# Side-chain changes in a minibinder against a bacterial DUF4242 protein

An exposed helix poses a mixed chemical problem: its nonpolar side chains lie among polar and charged groups, and a partner must cover the former without stranding the latter away from water. The site on this target, a bacterial DUF4242 domain-containing protein, consisted of such a helix and the adjoining loop and strand.

Target sequence: MTGTDQSPLNRYLVETYWPGVTESQLVATTRRASNAAVMLTTQGTEIRCVHAMLVSKDEVSFCLFEADSEHTVAEACHDAGLRFDRILQVIQIEAPTM

Starting 94-residue minibinder: MSEKSKEAAEALRKIAEKFKKAKNKKEIKKLFEEFKNALEKYGISGKKIKTAVEMIESLLEDVEDEDDDNEAISELKKAMIALVTFVIKKLKKQ

All structures and outcomes were computed from predicted models of the interface, not measured. Each mutant of the binder was compared with the parent sequence, meaning the best design up to that point.

## Helices 3 and 4 against the target helix

The first mutant, A79T+L83R, altered binder helix 4, where Ala79 lay against target Asn35 and Val38, and Leu83 against target Thr42. It ranked far worse and could not be placed reliably on the target. A charge or a branched polar group may have suited this partly nonpolar surface poorly, but the two effects were not separated.

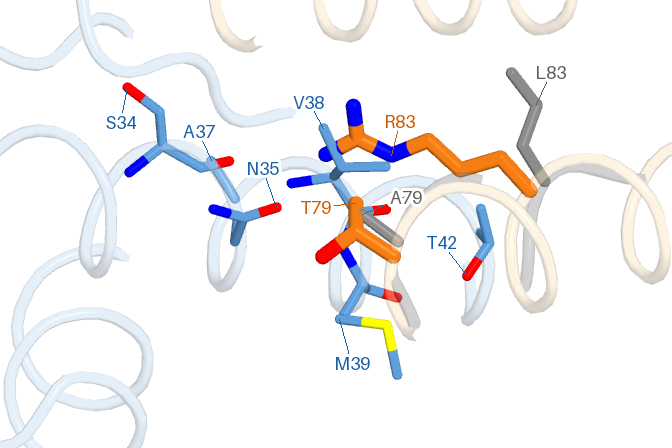
L83R and A79T overlaid on the parent pose, with old side chains gray, new ones orange, and target residues including Asn35, Val38 and Thr42 blue. Throughout, dashed lines are the polar contacts of just the one model drawn; the text follows the consensus of the predictions, so the two can differ.

E71Y+A79S+A82L replaced Glu71, which formed a salt bridge with target Arg32, along with Ala79 and Ala82, the latter touching target Met39. Predicted binding was much worse, with no dependable arrangement of the complex. Loss of the charge pair, added polarity or crowding by leucine could each have contributed.

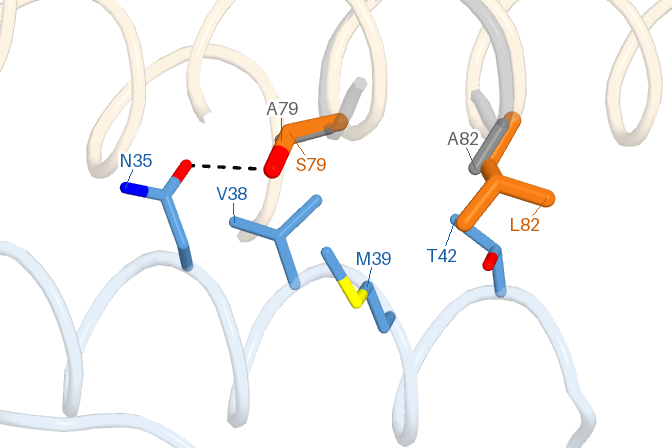
A79S and A82L beside target Asn35, Val38, Met39 and Thr42.

M55E+A82G changed Ala82 and helix 3 residue Met55, which rested on target Ala37, Val38 and Arg48. The modelled interaction became far weaker and its geometry uncertain. Glutamate probably could not replace methionine's nonpolar packing, and glycine tends to destabilize helices.

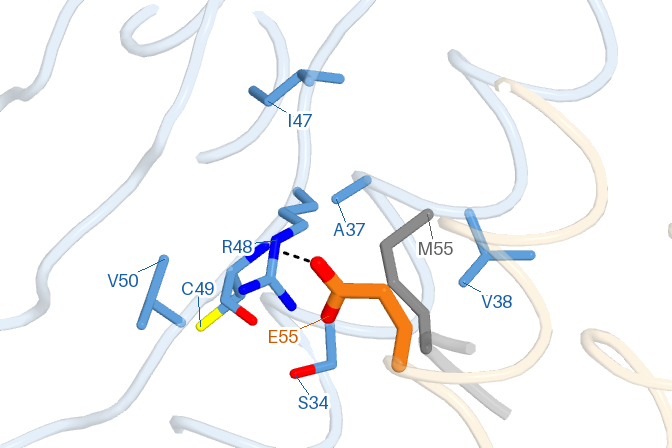
M55E near target Ala37, Val38 and Arg48.

## The rim and the neighborhood of target Asn35

In F19I+K48V, Phe19 of helix 1 had no persistent target contact, whereas Lys48 touched target Thr41 and Gly44 and hydrogen-bonded to the Gly44 backbone. The mutant ranked better and became the parent sequence. Val48 kept only the Thr41 contact, while binder Met55 gained target Thr41 and binder Leu59 gained target Asn35. Helix 3 may have settled more favorably, although neither mutation could be credited alone.

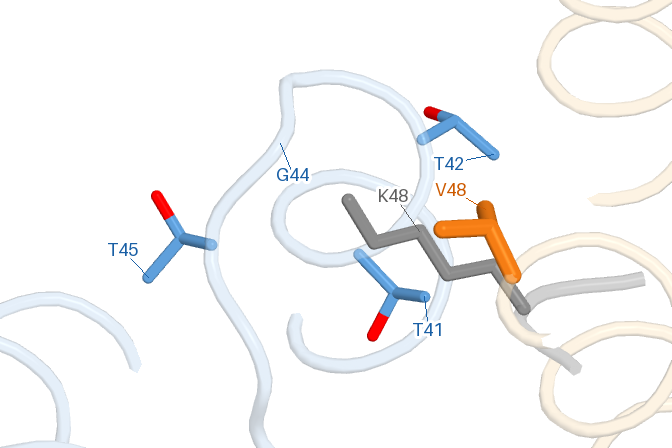
K48V beside target Thr41, Thr42, Gly44 and Thr45.

D62E+A79N+I81V combined a change at Ala79, then touching target Val38, with changes at two positions lacking stable contacts. It was predicted to bind worse. Asn79 packed against target Asn35 and Val38 and hydrogen-bonded to Asn35, Glu62 grazed target Arg31, and Val81 stayed out of contact. These added interactions did not explain the decline.

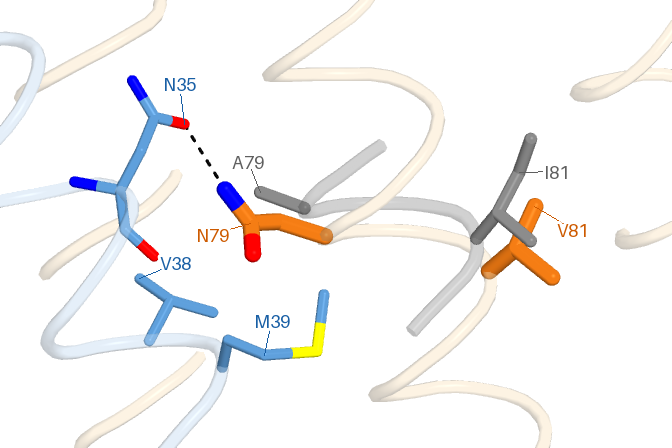
A79N and I81V with target Asn35, Val38 and Met39.

T51N exchanged a helix 3 threonine that had no lasting contact with the target. The mutation was predicted to improve binding and was carried forward. Asn51 made no stable contact either, so any benefit was presumably indirect.

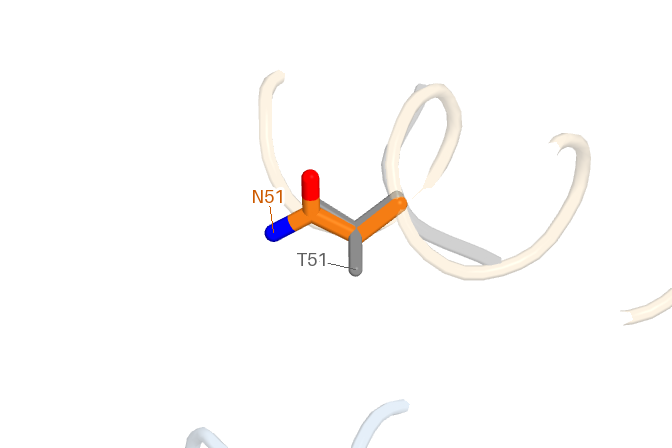
T51N, with no target residue near enough to be drawn.

## The central packing surface

L59F+A82I+L83I altered Leu59, which lay on target Arg31, Ser34 and Asn35, and Ala82 and Leu83, which met target Met39 and Thr42, respectively. It ranked far below the parent sequence and gave no convincing docked structure. All three positions stayed hydrophobic, suggesting a problem of size or shape.

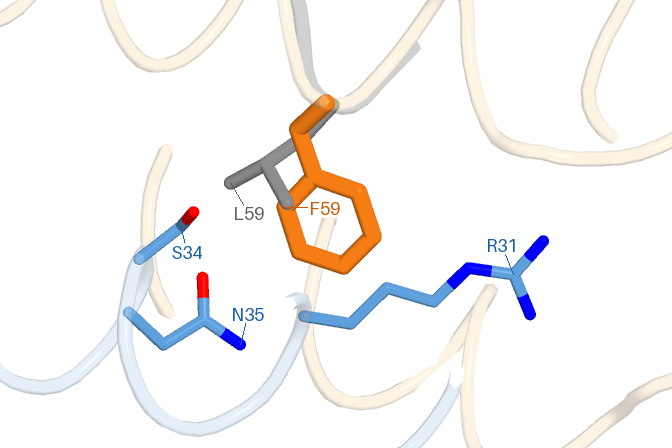
L59F beside target Arg31, Ser34 and Asn35.

In E54A+L76E+L83A, Glu54 had no regular target partner, Leu76 brushed target Asn35, and Leu83 covered target Thr42. The mutations were predicted to impair binding severely, leaving the binder's placement unresolved. Glutamate at position 76 may have disturbed the binder's own packing, while alanine offered less surface to Thr42.

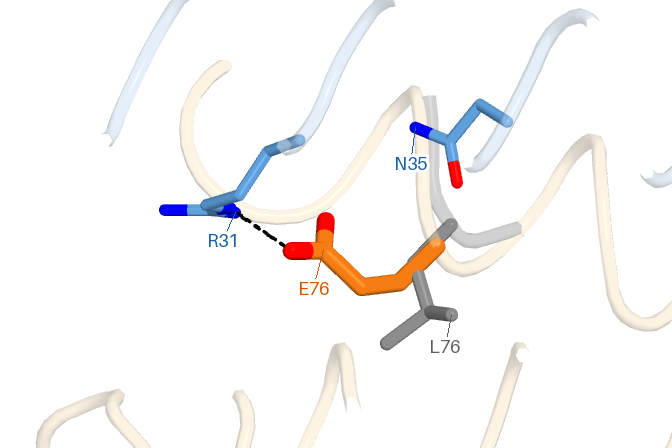
L76E near target Arg31 and Asn35.

M55L+E71Q+F86Y changed Met55, which spanned target Ala37, Val38, Thr41 and Arg48; Glu71, paired with target Arg32; and Phe86, resting on target Thr42. The modelled interaction was much weaker, and no trustworthy pose emerged. Branched leucine may have fitted less well than flexible methionine, but the accompanying mutations confounded that reading.

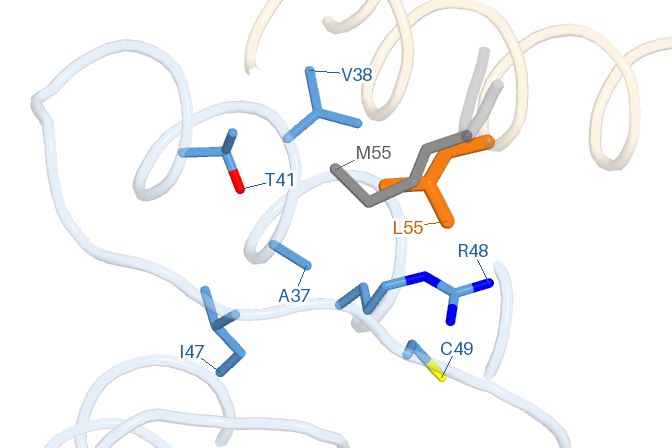
M55L near target Ala37, Val38, Thr41 and Arg48.

A52L+A79N+L83V replaced Ala52, which only skimmed target Val38, Ala79, which sat against it, and Leu83 at target Thr42. This mutant was predicted to bind better and became the parent sequence. Leu52 reached across target Val38, Thr41 and Thr42, Asn79 met Asn35 and Val38, and Val83 lightly touched Val38 and Thr42. Binder Lys78 gained target Met39, while binder Val48 and Met55 lost target Thr41 and binder Glu71 lost its salt bridge. The broader packing of Leu52 plausibly outweighed those losses, though it was not tested alone.

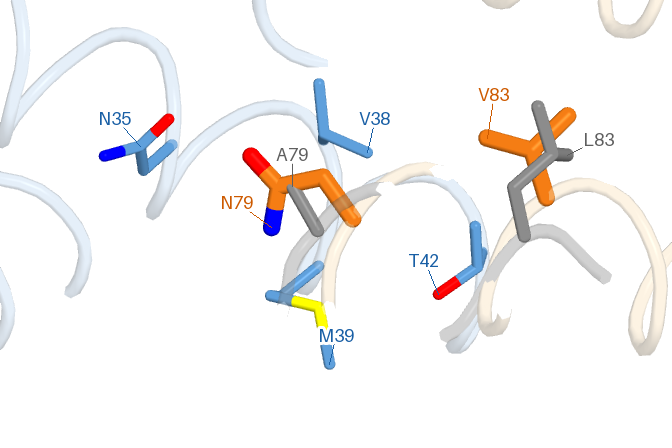
A79N and L83V with target Asn35, Val38, Met39 and Thr42.

L52S+K78E+A82M changed that leucine and both binder residues touching target Met39. It ranked far worse, with no well-defined binding mode. Serine probably gave up nonpolar coverage, and the charge reversal or the larger residue at position 82 may have added to the cost.

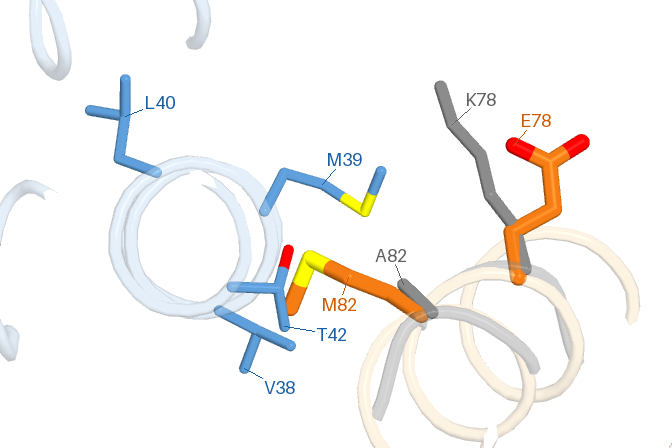
A82M and K78E overlaid on the parent pose near target Val38, Met39 and Thr42.

## Helix 4 and the flanking contacts

K90L replaced a helix 4 lysine that did not consistently reach the target. Predicted binding was essentially unchanged, and the parent sequence was retained. Leu90 also found no steady partner, so its hydrophobic surface apparently went unused.

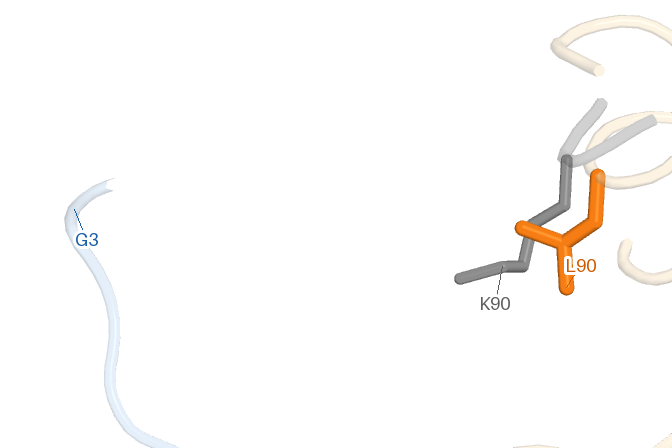
K90L with target Gly3.

E75Q+N79F altered Glu75, which touched target Asn35, and Asn79, which touched target Asn35 and Val38. The mutant was predicted to bind much worse and lacked a reliable pose. A rigid aromatic ring may have been too bulky here, although the loss of charge at position 75 could also have mattered.

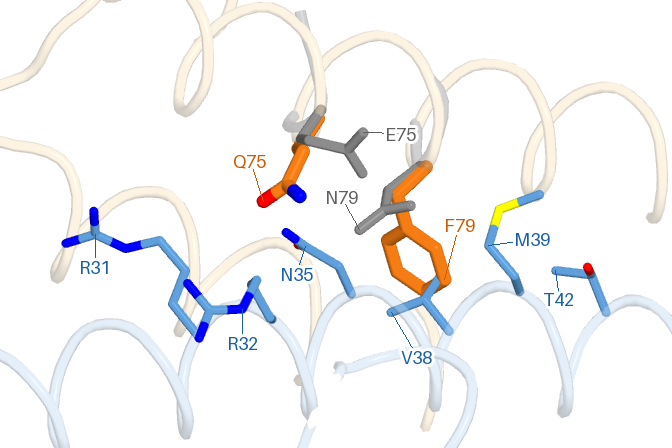
N79F and E75Q overlaid on the parent pose near target Arg32, Asn35, Val38 and Met39.

In V63K+K78N+F86S, loop residue Val63 had marginal contact with target Arg31, while Lys78 and Phe86 lay on target Met39 and Thr42, respectively. The modelled interaction got weaker. Lys63 held no stable contact, and Asn78 and Ser86 only grazed their respective partners, suggesting that these shorter polar residues covered the target helix too thinly.

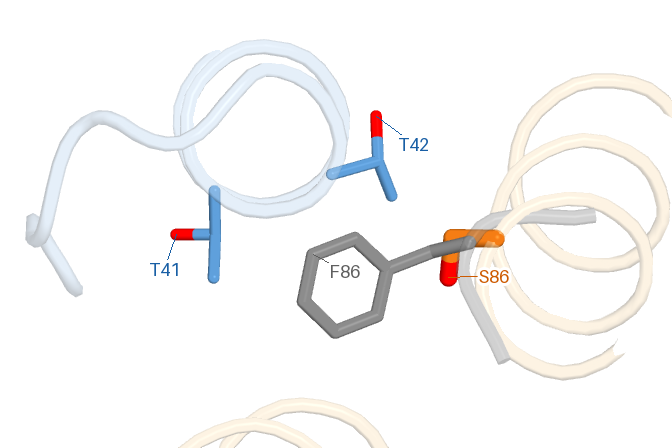
F86S beside target Thr41 and Thr42.

L52Y+D62E+F86M changed Leu52, on target Val38, Thr41 and Thr42; Asp62, then linked to target Arg31 by a backbone hydrogen bond; and Phe86, on target Thr42. It ranked much worse, and the complex could not be modelled with confidence. Tyrosine may have overfilled the space that leucine occupied, though the other mutations were not excluded as causes.

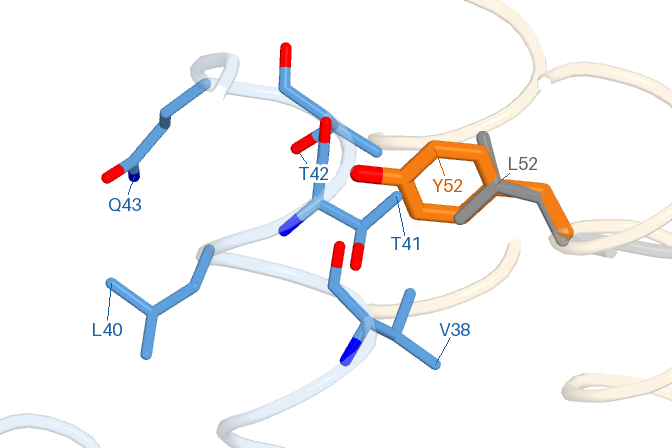
L52Y overlaid on the parent pose near target Val38, Thr41 and Thr42.

K47R+N79L+F86Y replaced Lys47, by then without a steady target partner, Asn79, against target Asn35 and Val38, and Phe86, against target Thr42. The modelled interaction got stronger, and the mutations were kept. Arg47 formed a salt bridge with target Glu46 and leaned on target Pro8. Leu79 retained its predecessor's contacts and added target Met39, while Tyr86 stayed on Thr42. Both the charge pair and the wider aliphatic packing were plausible contributors, but neither was isolated.

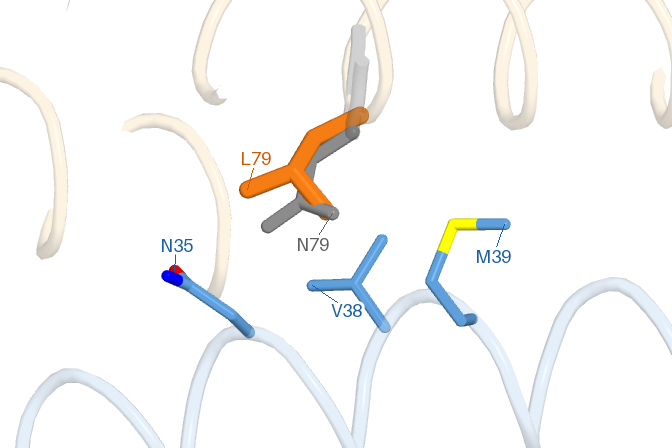
N79L beside target Asn35, Val38 and Met39.

## The interface as a whole

The best design carried F19I+K47R+K48V+T51N+A52L+A79L+L83V+F86Y relative to the start. It ranked far better than the starting design, and its interface was predicted with confidence.

Final sequence: MSEKSKEAAEALRKIAEKIKKAKNKKEIKKLFEEFKNALEKYGISGRVIKNLVEMIESLLEDVEDEDDDNEAISELKKLMIAVVTYVIKKLKKQ

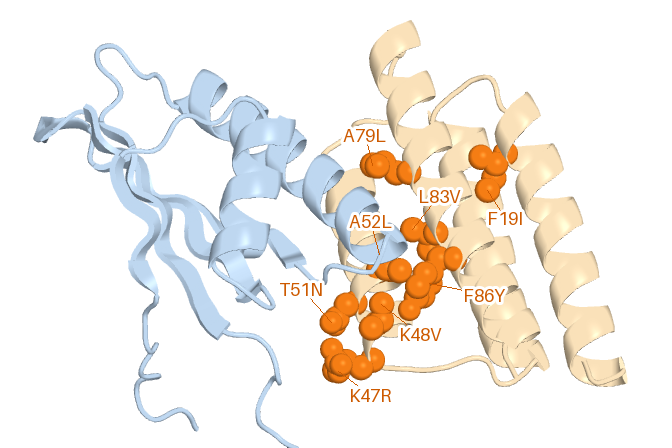
The final complex, with the target pale blue, the binder pale orange and side chains that differ from the start as orange spheres.

The predictions favored an aliphatic core around target Val38, built from binder Leu52, Met55, Ile56 and Leu79. Around it, binder Leu59 met target Ser34, Glu75 met target Asn35, and the long Lys78 side chain lay on target Met39. A small alanine at binder position 82 fitted against target Met39 and Thr42, and an aromatic residue at 86 covered Thr42. At the rim, the favored design paired binder Arg47 with target Glu46 and binder Glu54 with target Arg48.

The predictions disfavored mutants that replaced binder Met55 or Ala82, put aromatic rings at 52, 59 or 79, put serine at 52 or 86, or introduced charge at 76 or 83. Because those mutations came in combinations, each warning remained an inference. Overall, the models preferred nonpolar side chains closely sized to the target helix, with complementary charges at the edge.